# Shaping a minibinder against a bacterial dehydratase

The starting design is a helical minibinder of 64 residues that lays its first and third helices against (3R)-hydroxymyristoyl-[acyl carrier protein] dehydratase from Vibrionales.

Target sequence: MSTKRKPTVLASQVDGHSATLQLRVDHDLLDFSGHFTHFPLLPGVTQIDWAMFYGQTLLQCPAAFKGMEVIKFQEPILPDAQVTLSLVWDESKAKLQFSYTSSRDGERVSHSSGKMKLGASSD

Starting binder sequence: ELEEVARQHMEVFELFPLTEEQREEIRKKAEEILEEAKRKGESARELYKKLNELIEEAQELQNQ

The two are predicted to dock like this:
Amino acid sequence: MSTKRKPTVLASQVDGHSATLQLRVDHDLLDFSGHFTHFPLLPGVTQIDWAMFYGQTLLQCPAAFKGMEVIKFQEPILPDAQVTLSLVWDESKAKLQFSYTSSRDGERVSHSSGKMKLGASSD
Amino acid sequence: ELEEVARQHMEVFELFPLTEEQREEIRKKAEEILEEAKRKGESARELYKKLNELIEEAQELQNQ
């Protein structure tokens, strides 16, 4: 049984307050081990957790979740998908913007996007 | 299965600061969407998209 809870990071780039990660969403992630026998889907909360995690490690975002807005889950992310996670940290507003996209036959597919308000765990 | 898709979307709803009344309204609508999907034989992908529309509605409620 897999204990895997993070995707494989194929590449990453950090530029100022922005990061772009190429991810492979491995089929053996624990997040797929539920009862999705026909159409396993990457949970929305997992997508949010990954965005926060990489925002912390790559962009030094604060760890405490304070809220979210403009959240959309447009297309499910399936096992073994390769997706691009794009992150933009707006320090002045304390908001982390994320988007998950992929390419299908040369066309961009938008999977999900949103903004999270972040802050310090201790005041 | 369709129940699992609905369950995972309900986890996202827990992240919104909604009143108990608003949460019950969202839960009721999610149950109606799930029931209709079962009756019509809709795919998990179709249900996923319909529940996303409900997530957008919940976000509007929190902004009021």
């Amino acid at each position: 049984m897999s204990t895997k809870r993070k995707p494989t990071v194929l590449a990453s780039q950090v530029d100022g307050h922005s990061a772009t990660l190429q991810l492979r969403v491995d089929h053996d992630l624990l997040d797929f081990s539920g009862h999705f026998t026909h159409f396993p889907l990457l949970p929305g909360v997992t997508q949010i957790d990954w965005a926060m995690f990489y925002g912390q490690t790559l962009l030094q975002c604060p760890a405490a979740f304070k809220g979210m807005e403009v959240i959309k889950f447009q297309e499910p992310i399936l096992p073994d998908a390769q997706v691009t996670l794009s992150l933009v940290w707006d320090e002045s507003k304390a908001k982390l913007q994320f988007s998950y996209t992929s390419s299908r036959d040369g066309e961009r597919v938008s999977h999900s996007s949103g903004k999270m308000k972040l802050g310090a765990s201790s005041d | 299965e369709l129940e699992e898709v609905a369950r995972q979307h309900m986890e996202v709803f827990e992240l919104f600061p909604l009143t108990e009344e608003q949460r019950e309204e969202i839960r009721k609508k999610a149950e109606e969407i799930l029931e209709e999907a079962k009756r019509k034989g809709e795919s998990a992908r179709e249900l996923y998209k319909k529940l996303n529309e409900l997530i957008e509605e919940a976000q509007e409620l929190q902004n009021q």

Binder helix 1 runs from target F36 past P43 and G44 to M68. Helix 3 follows the target segment from P76 back to M68, making backbone hydrogen bonds along it and salt bridges to E75. Both helices touch target F73.

Each step edits the best design so far, called the template. All structures and changes in binding described here come from prediction, not measurement.

## The two contact helices

The first step makes H9F and E11R in helix 1. Binder H9 has no stable contact with the target, and E11 only grazes target V45. The prediction places the pair above the template, and both edits are kept. F9 now rests against target F73 and R11 against V45, while binder V5 and I55 lose their respective contacts with target F36 and F73. The new ring and the long arginine stem probably bury more nonpolar surface, though their contributions cannot be separated.

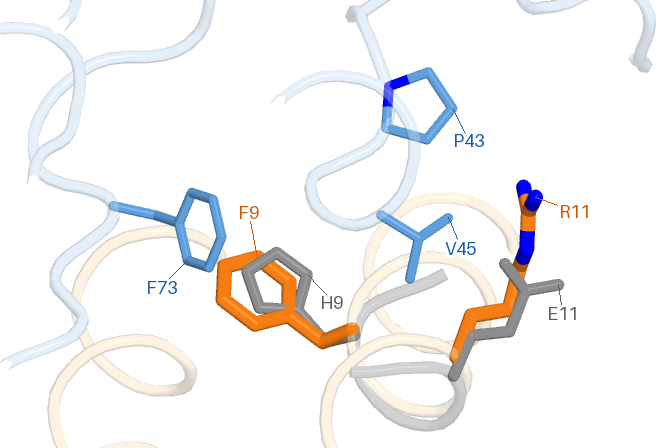
H9F and E11R, with old side chains in gray, new ones in orange and target P43, V45 and F73 in blue. These views use one predicted model apiece and draw its polar contacts as dashes; some don't hold up in repeat predictions, and the text doesn't count them.

Next, R45Y replaces a helix 3 arginine that touches target F39 and forms a salt bridge with E75. The substitution is predicted to reduce affinity sharply and is set aside. No reliable bound structure emerges, so there are no new contacts to explain why this template responds so poorly.

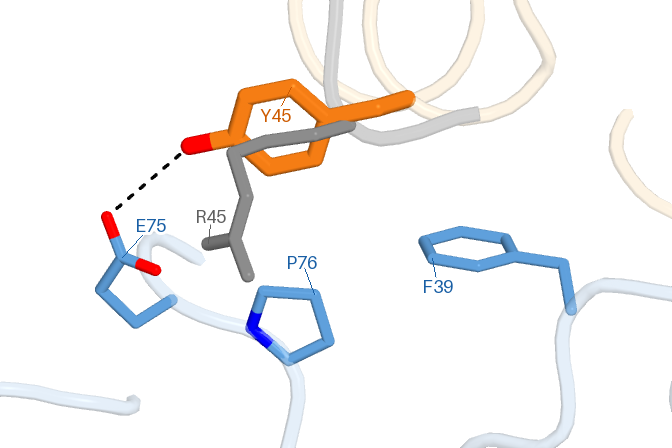
R45Y beside target F39, E75 and P76.

Farther along helix 3, I55V and Q59N each remove one carbon. Binder I55 touches target I71, while Q59 lies against target V70 and I71 and hydrogen-bonds to their backbone. The computed outcome is a large gain, and both edits join the template. N59 preserves the glutamine's contacts, V55 reaches target F73 as well as I71, and binder E56 now meets target K72. Shorter side chains may let the helix settle closer, but neither edit can be credited alone.

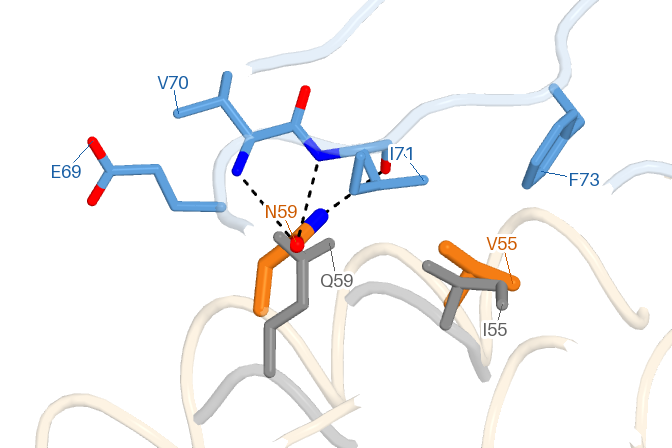
I55V and Q59N with target E69, V70, I71 and F73.

## The binder's N-terminus and the start of helix 3

The following step combines E4Q, F16Q and Y48F. Binder E4 touches target F36; F16, in the loop after helix 1, covers target M68 and I71; and Y48 sits among target L41, F73, E75 and P76. Predicted binding deteriorates severely, so the template stands. The complex cannot be modelled with confidence. Making position 16 polar or removing the tyrosine hydroxyl could each be costly.

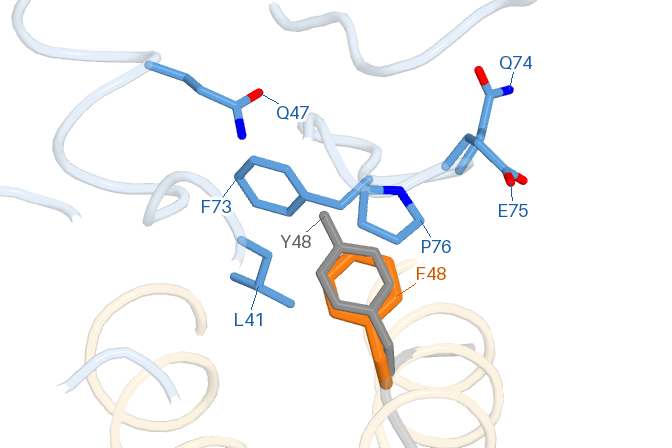
Y48F among target L41, F73, E75 and P76.

Y48F is then paired with E1D. Binder E1 hydrogen-bonds to target T37 and the backbone of F39, and Y48 has the neighbors just described. Against the template, this variant is predicted to bind far more weakly and is dropped. Its placement is again uncertain. Suspicion falls on the shared Y48F, although neither step isolates it.

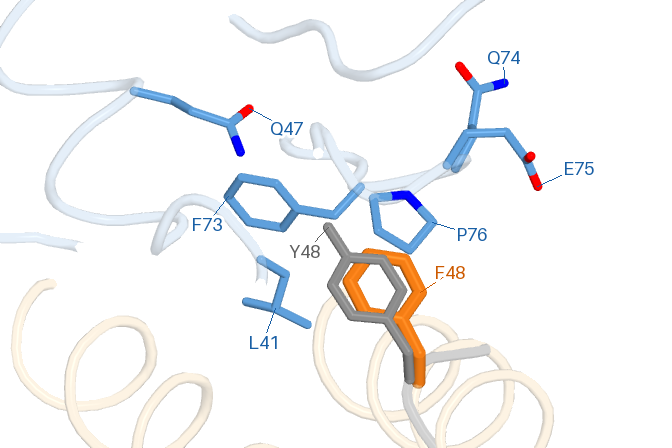
Y48F with target L41, Q47 and F73 through P76.

Now E1D and E4Q come together with L51F. Binder E1 bonds to target T37 and F39, E4 touches target F36, and L51 in helix 3 has no lasting target contact. The calculation puts this design above the template, and all three edits carry forward. D1 hydrogen-bonds to the backbone of target T37, H38 and F39 and nestles against the latter two. Q4 touches target H35 as well as F36, while binder E56 loses target K72. A short carboxylate plausibly suits the backbone amides of this target loop. F51 stays off the target, so any effect it has is presumably indirect.

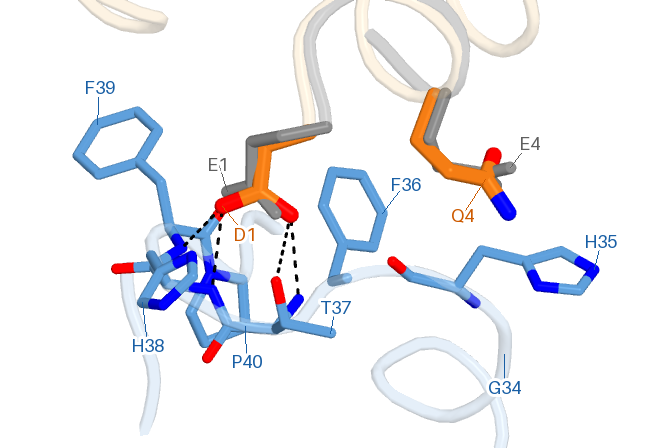
E1D and E4Q along target residues G34 through P40.

## Helix 3 along the target backbone

Y48M and Q62K alter opposite ends of the helix. Binder Y48 lies against target L41, F73, E75 and P76, and Q62 hydrogen-bonds to the backbone of target M68. The substitutions greatly reduce predicted affinity and are discarded. With no dependable structure, the cause is open: flexible methionine may be a poor stand-in for a flat ring, or lysine may fail to reproduce the amide's bond.

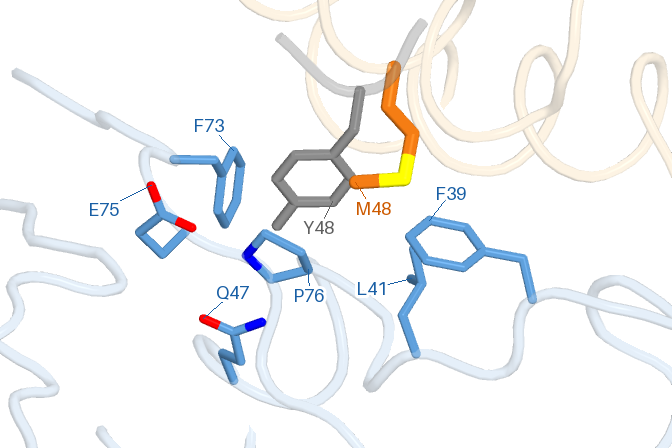
Y48M near target F39, L41, F73, E75 and P76.

N52S shortens a binder residue that both leans on target F73 and hydrogen-bonds to its backbone. The modelled result is a loss, and N52 stays. Serine only brushes F73 and the hydrogen bond is gone, probably because its hydroxyl cannot span the distance.

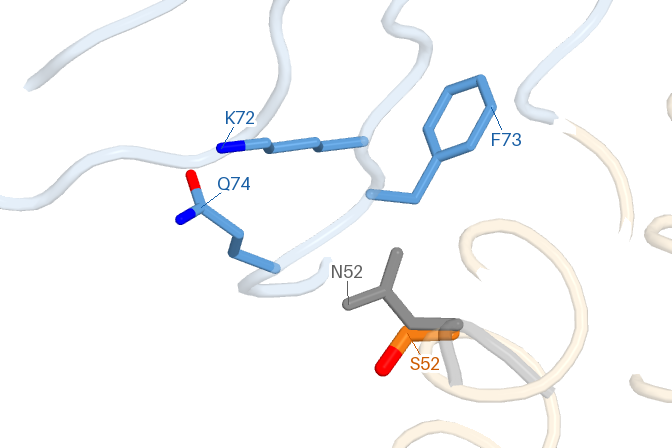
N52S opposite target K72, F73 and Q74.

## The edges near target M68 and F39

The next step joins F16Q with R45Y. Binder F16 touches target M68, while R45 contacts target F39 and pairs with E75. Binding is expected to deteriorate badly, and neither edit is taken up. The model settles on no clear arrangement. Lost nonpolar contact with target M68 is one possible cause, but the two edits are confounded.

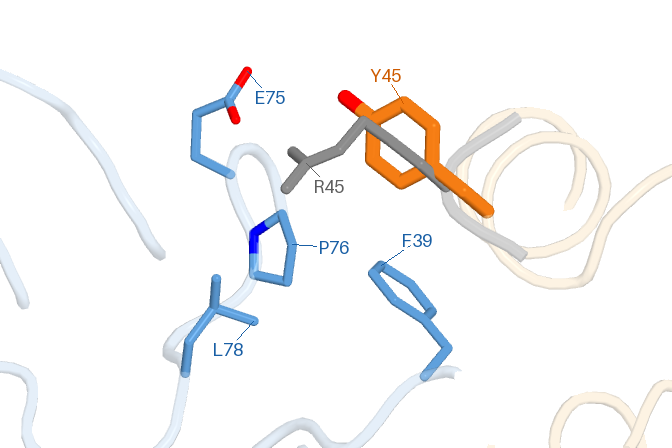
R45Y with target F39, E75, P76 and L78.

D1Q, L15H and F16Y change both ends of helix 1. Binder D1 holds the target backbone from T37 to F39, L15 touches target F65 and M68, and F16 shares M68. Compared with the template, predicted binding is much weaker, and the edits are rejected. No trustworthy structure is available. Removing the charge at position 1 and bringing polar groups to a hydrophobic patch are both plausible costs.

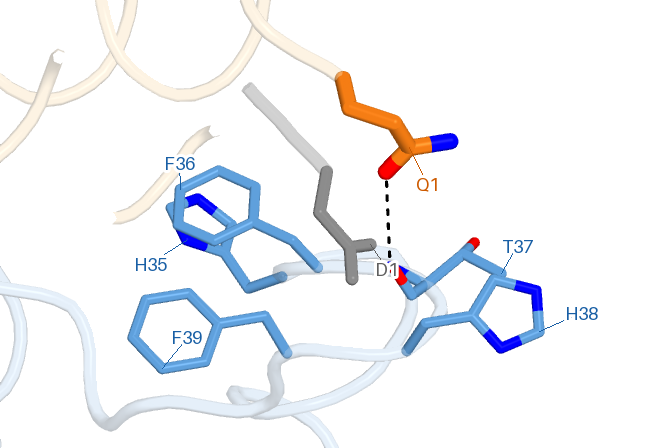
D1Q beside target residues H35 through F39.

## Around target F73

Y48F is now made alone, removing just the hydroxyl from the ring that meets target L41, F73, E75 and P76. The prediction ranks it far below the template, so tyrosine remains. Phenylalanine touches the same residues, so the contacts do not explain the loss. The hydroxyl appears to matter, perhaps through a polar interaction or by orienting the ring, and its absence could account for both earlier results involving Y48F.

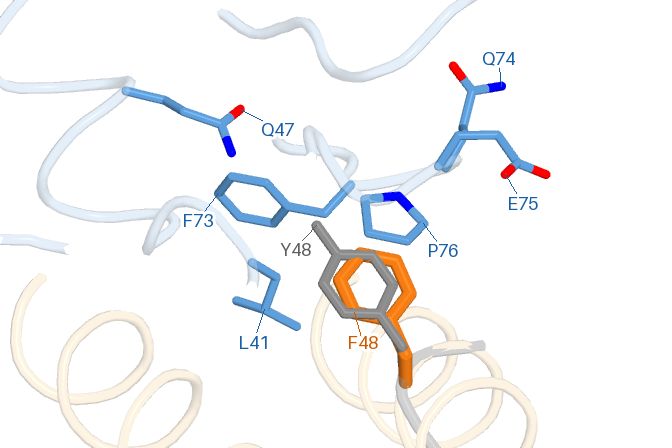
Y48F against target L41, Q47, F73, E75 and P76.

P17F and N52D follow. Binder P17 is a loop residue with no persistent target contact, and N52 bonds to the backbone of target F73. Together the substitutions cut computed affinity steeply, leaving the template unchanged. The bound geometry is unresolved. Charged aspartate cannot donate a hydrogen bond from its side chain as asparagine does, which may matter here, though replacing proline could also disturb the loop.

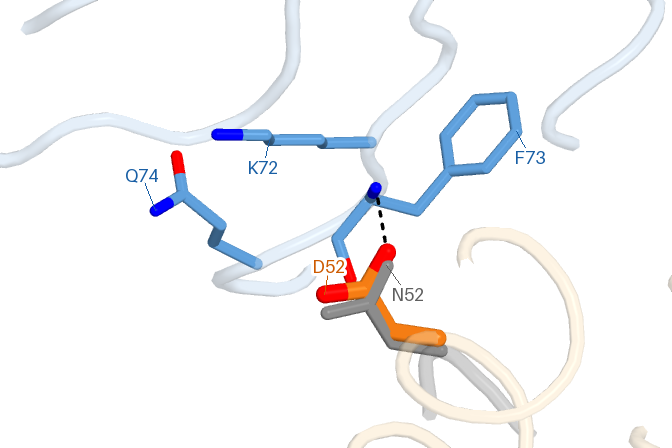
N52D near target K72, F73 and Q74.

Another step makes D1E, V12A and Q62E. Binder D1 engages the target backbone from T37 to F39, V12 rests on target G44 and F73, and Q62 bonds to the backbone of target M68. The predicted outcome is a heavy loss, and none is retained. No convincing complex forms in the model. Alanine may leave a gap over target F73, and either glutamate could upset backbone bonding.

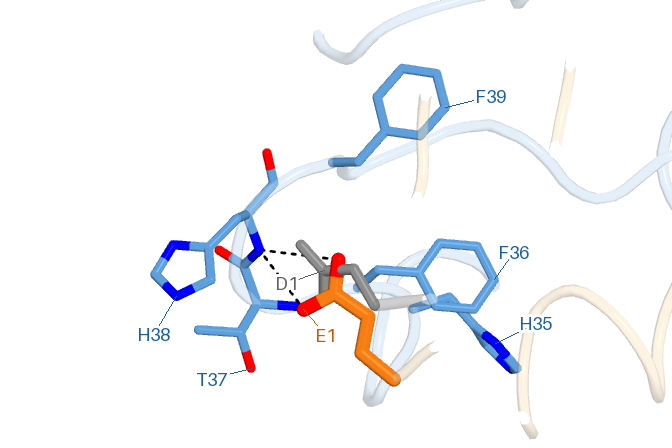
D1E alongside target H35, F36, T37, H38 and F39.

D1A and N52Q edit the binder side chains that bond to the target backbone at T37 through F39 and at F73, respectively. Modelled binding worsens greatly, and the template is kept. A1 has no steady hold on the target. Q52 touches and hydrogen-bonds to both target F73 and Q74, yet binder Y48 loses target E75 and V55 loses target F73. The longer amide may displace its neighbors, or the lost N-terminal bonds may dominate. Extra contacts at one position do not guarantee a better interface.

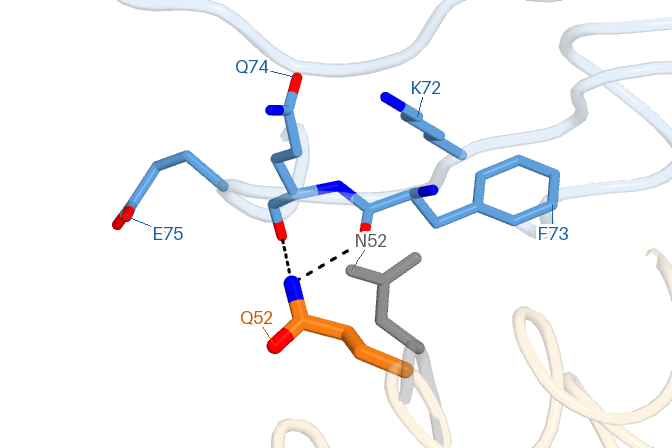
N52Q with target K72, F73, Q74 and E75.

## The patches at target P76, V45 and F73

A44S and Y48L act near the start of helix 3, where A44 touches target F39 and Y48 spans target L41, F73, E75 and P76. Relative to the template, binding is predicted to be far weaker, and both edits are abandoned. The binder's position is indeterminate. Leucine lacks both ring and hydroxyl, so the result fits a preference for tyrosine, although serine may contribute.

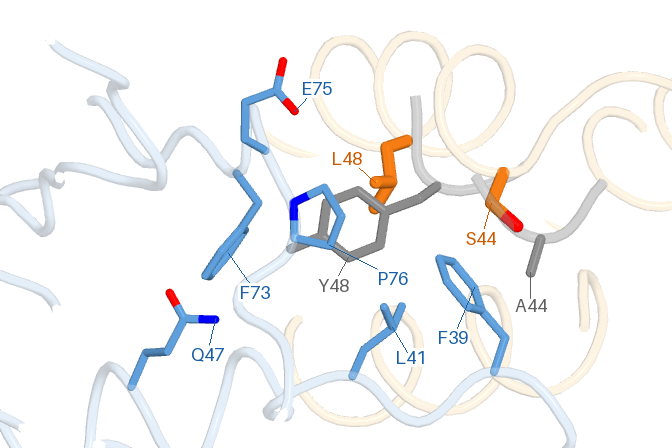
A44S and Y48L among target F39, L41, F73, E75 and P76.

R45Y is then tried alone on the current template, where R45 still touches target F39 and forms its salt bridge with E75. The calculation places it above the template, and it is adopted. Y45 lies against target F39, E75 and P76 and hydrogen-bonds to E75. Binder K49 gains a salt bridge to target E75 and a hydrogen bond to the backbone of Q74, plausibly compensating for the arginine.

The same single edit fared very poorly before I55V, Q59N, E1D, E4Q and L51F were present. The contacts do not explain the reversal, but it suggests that an edit's value depends on the rest of the binder.

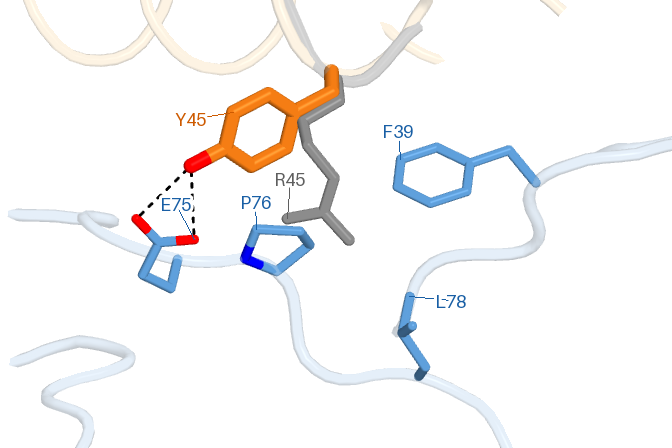
R45Y next to target F39, E75, P76 and L78.

R11W and N52T replace binder R11, which touches target V45, and N52, which bonds to the backbone of target F73. These substitutions are expected to lower affinity drastically and are not kept. No bound arrangement is well supported. Threonine, like serine, may be too short to reach the backbone, and tryptophan may crowd target V45.

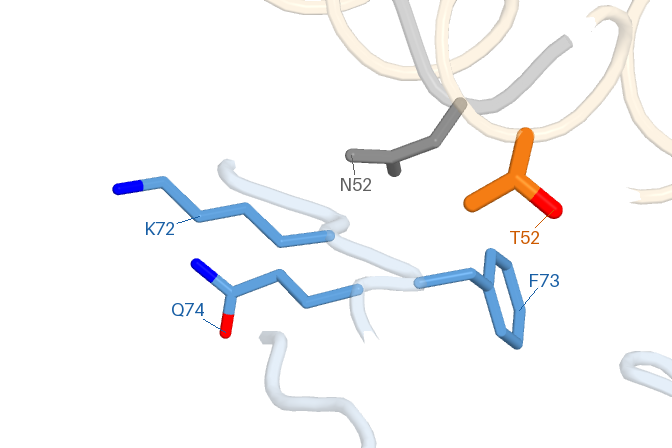
N52T facing target K72, F73 and Q74.

## The whole interface

The best design carries E1D, E4Q, H9F, E11R, R45Y, L51F, I55V and Q59N. It is predicted to bind far better than the starting design, and its interface is modelled with confidence.

Final binder sequence: DLEQVARQFMRVFELFPLTEEQREEIRKKAEEILEEAKRKGESAYELYKKFNELVEEANELQNQ

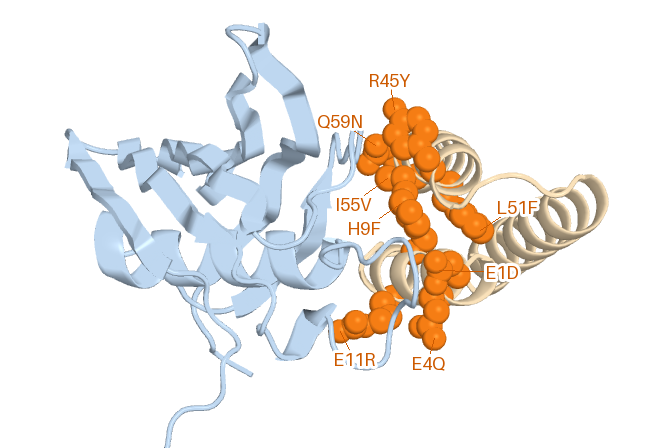
The final complex, with the target in pale blue, the binder in pale orange and side chains that differ from the start as orange spheres.

The predictions favor a binder that surrounds target F73 with nonpolar surface, here from F9, V12, Y48 and V55, while the amides of N52, N59 and Q62 hydrogen-bond along the target backbone. The clearest preferences, each supported by a single edit, are tyrosine at binder position 48 and asparagine at 52. Tyrosine at 45 is favored only in the later template, where binder K49 supplies the salt bridge to target E75.

Evidence from combined edits is less certain. It favors aspartate at binder position 1 and glutamine at 4 for the target loop from H35 to F39, arginine at 11 against target V45, hydrophobic residues at 15 and 16 over target M68, and compact valine and asparagine at 55 and 59. The predictions argue against removing the hydroxyl or ring at binder position 48, changing the length or chemistry of the amide at 52 and, more tentatively, shrinking position 12, making 15 and 16 polar or placing a charge at 62.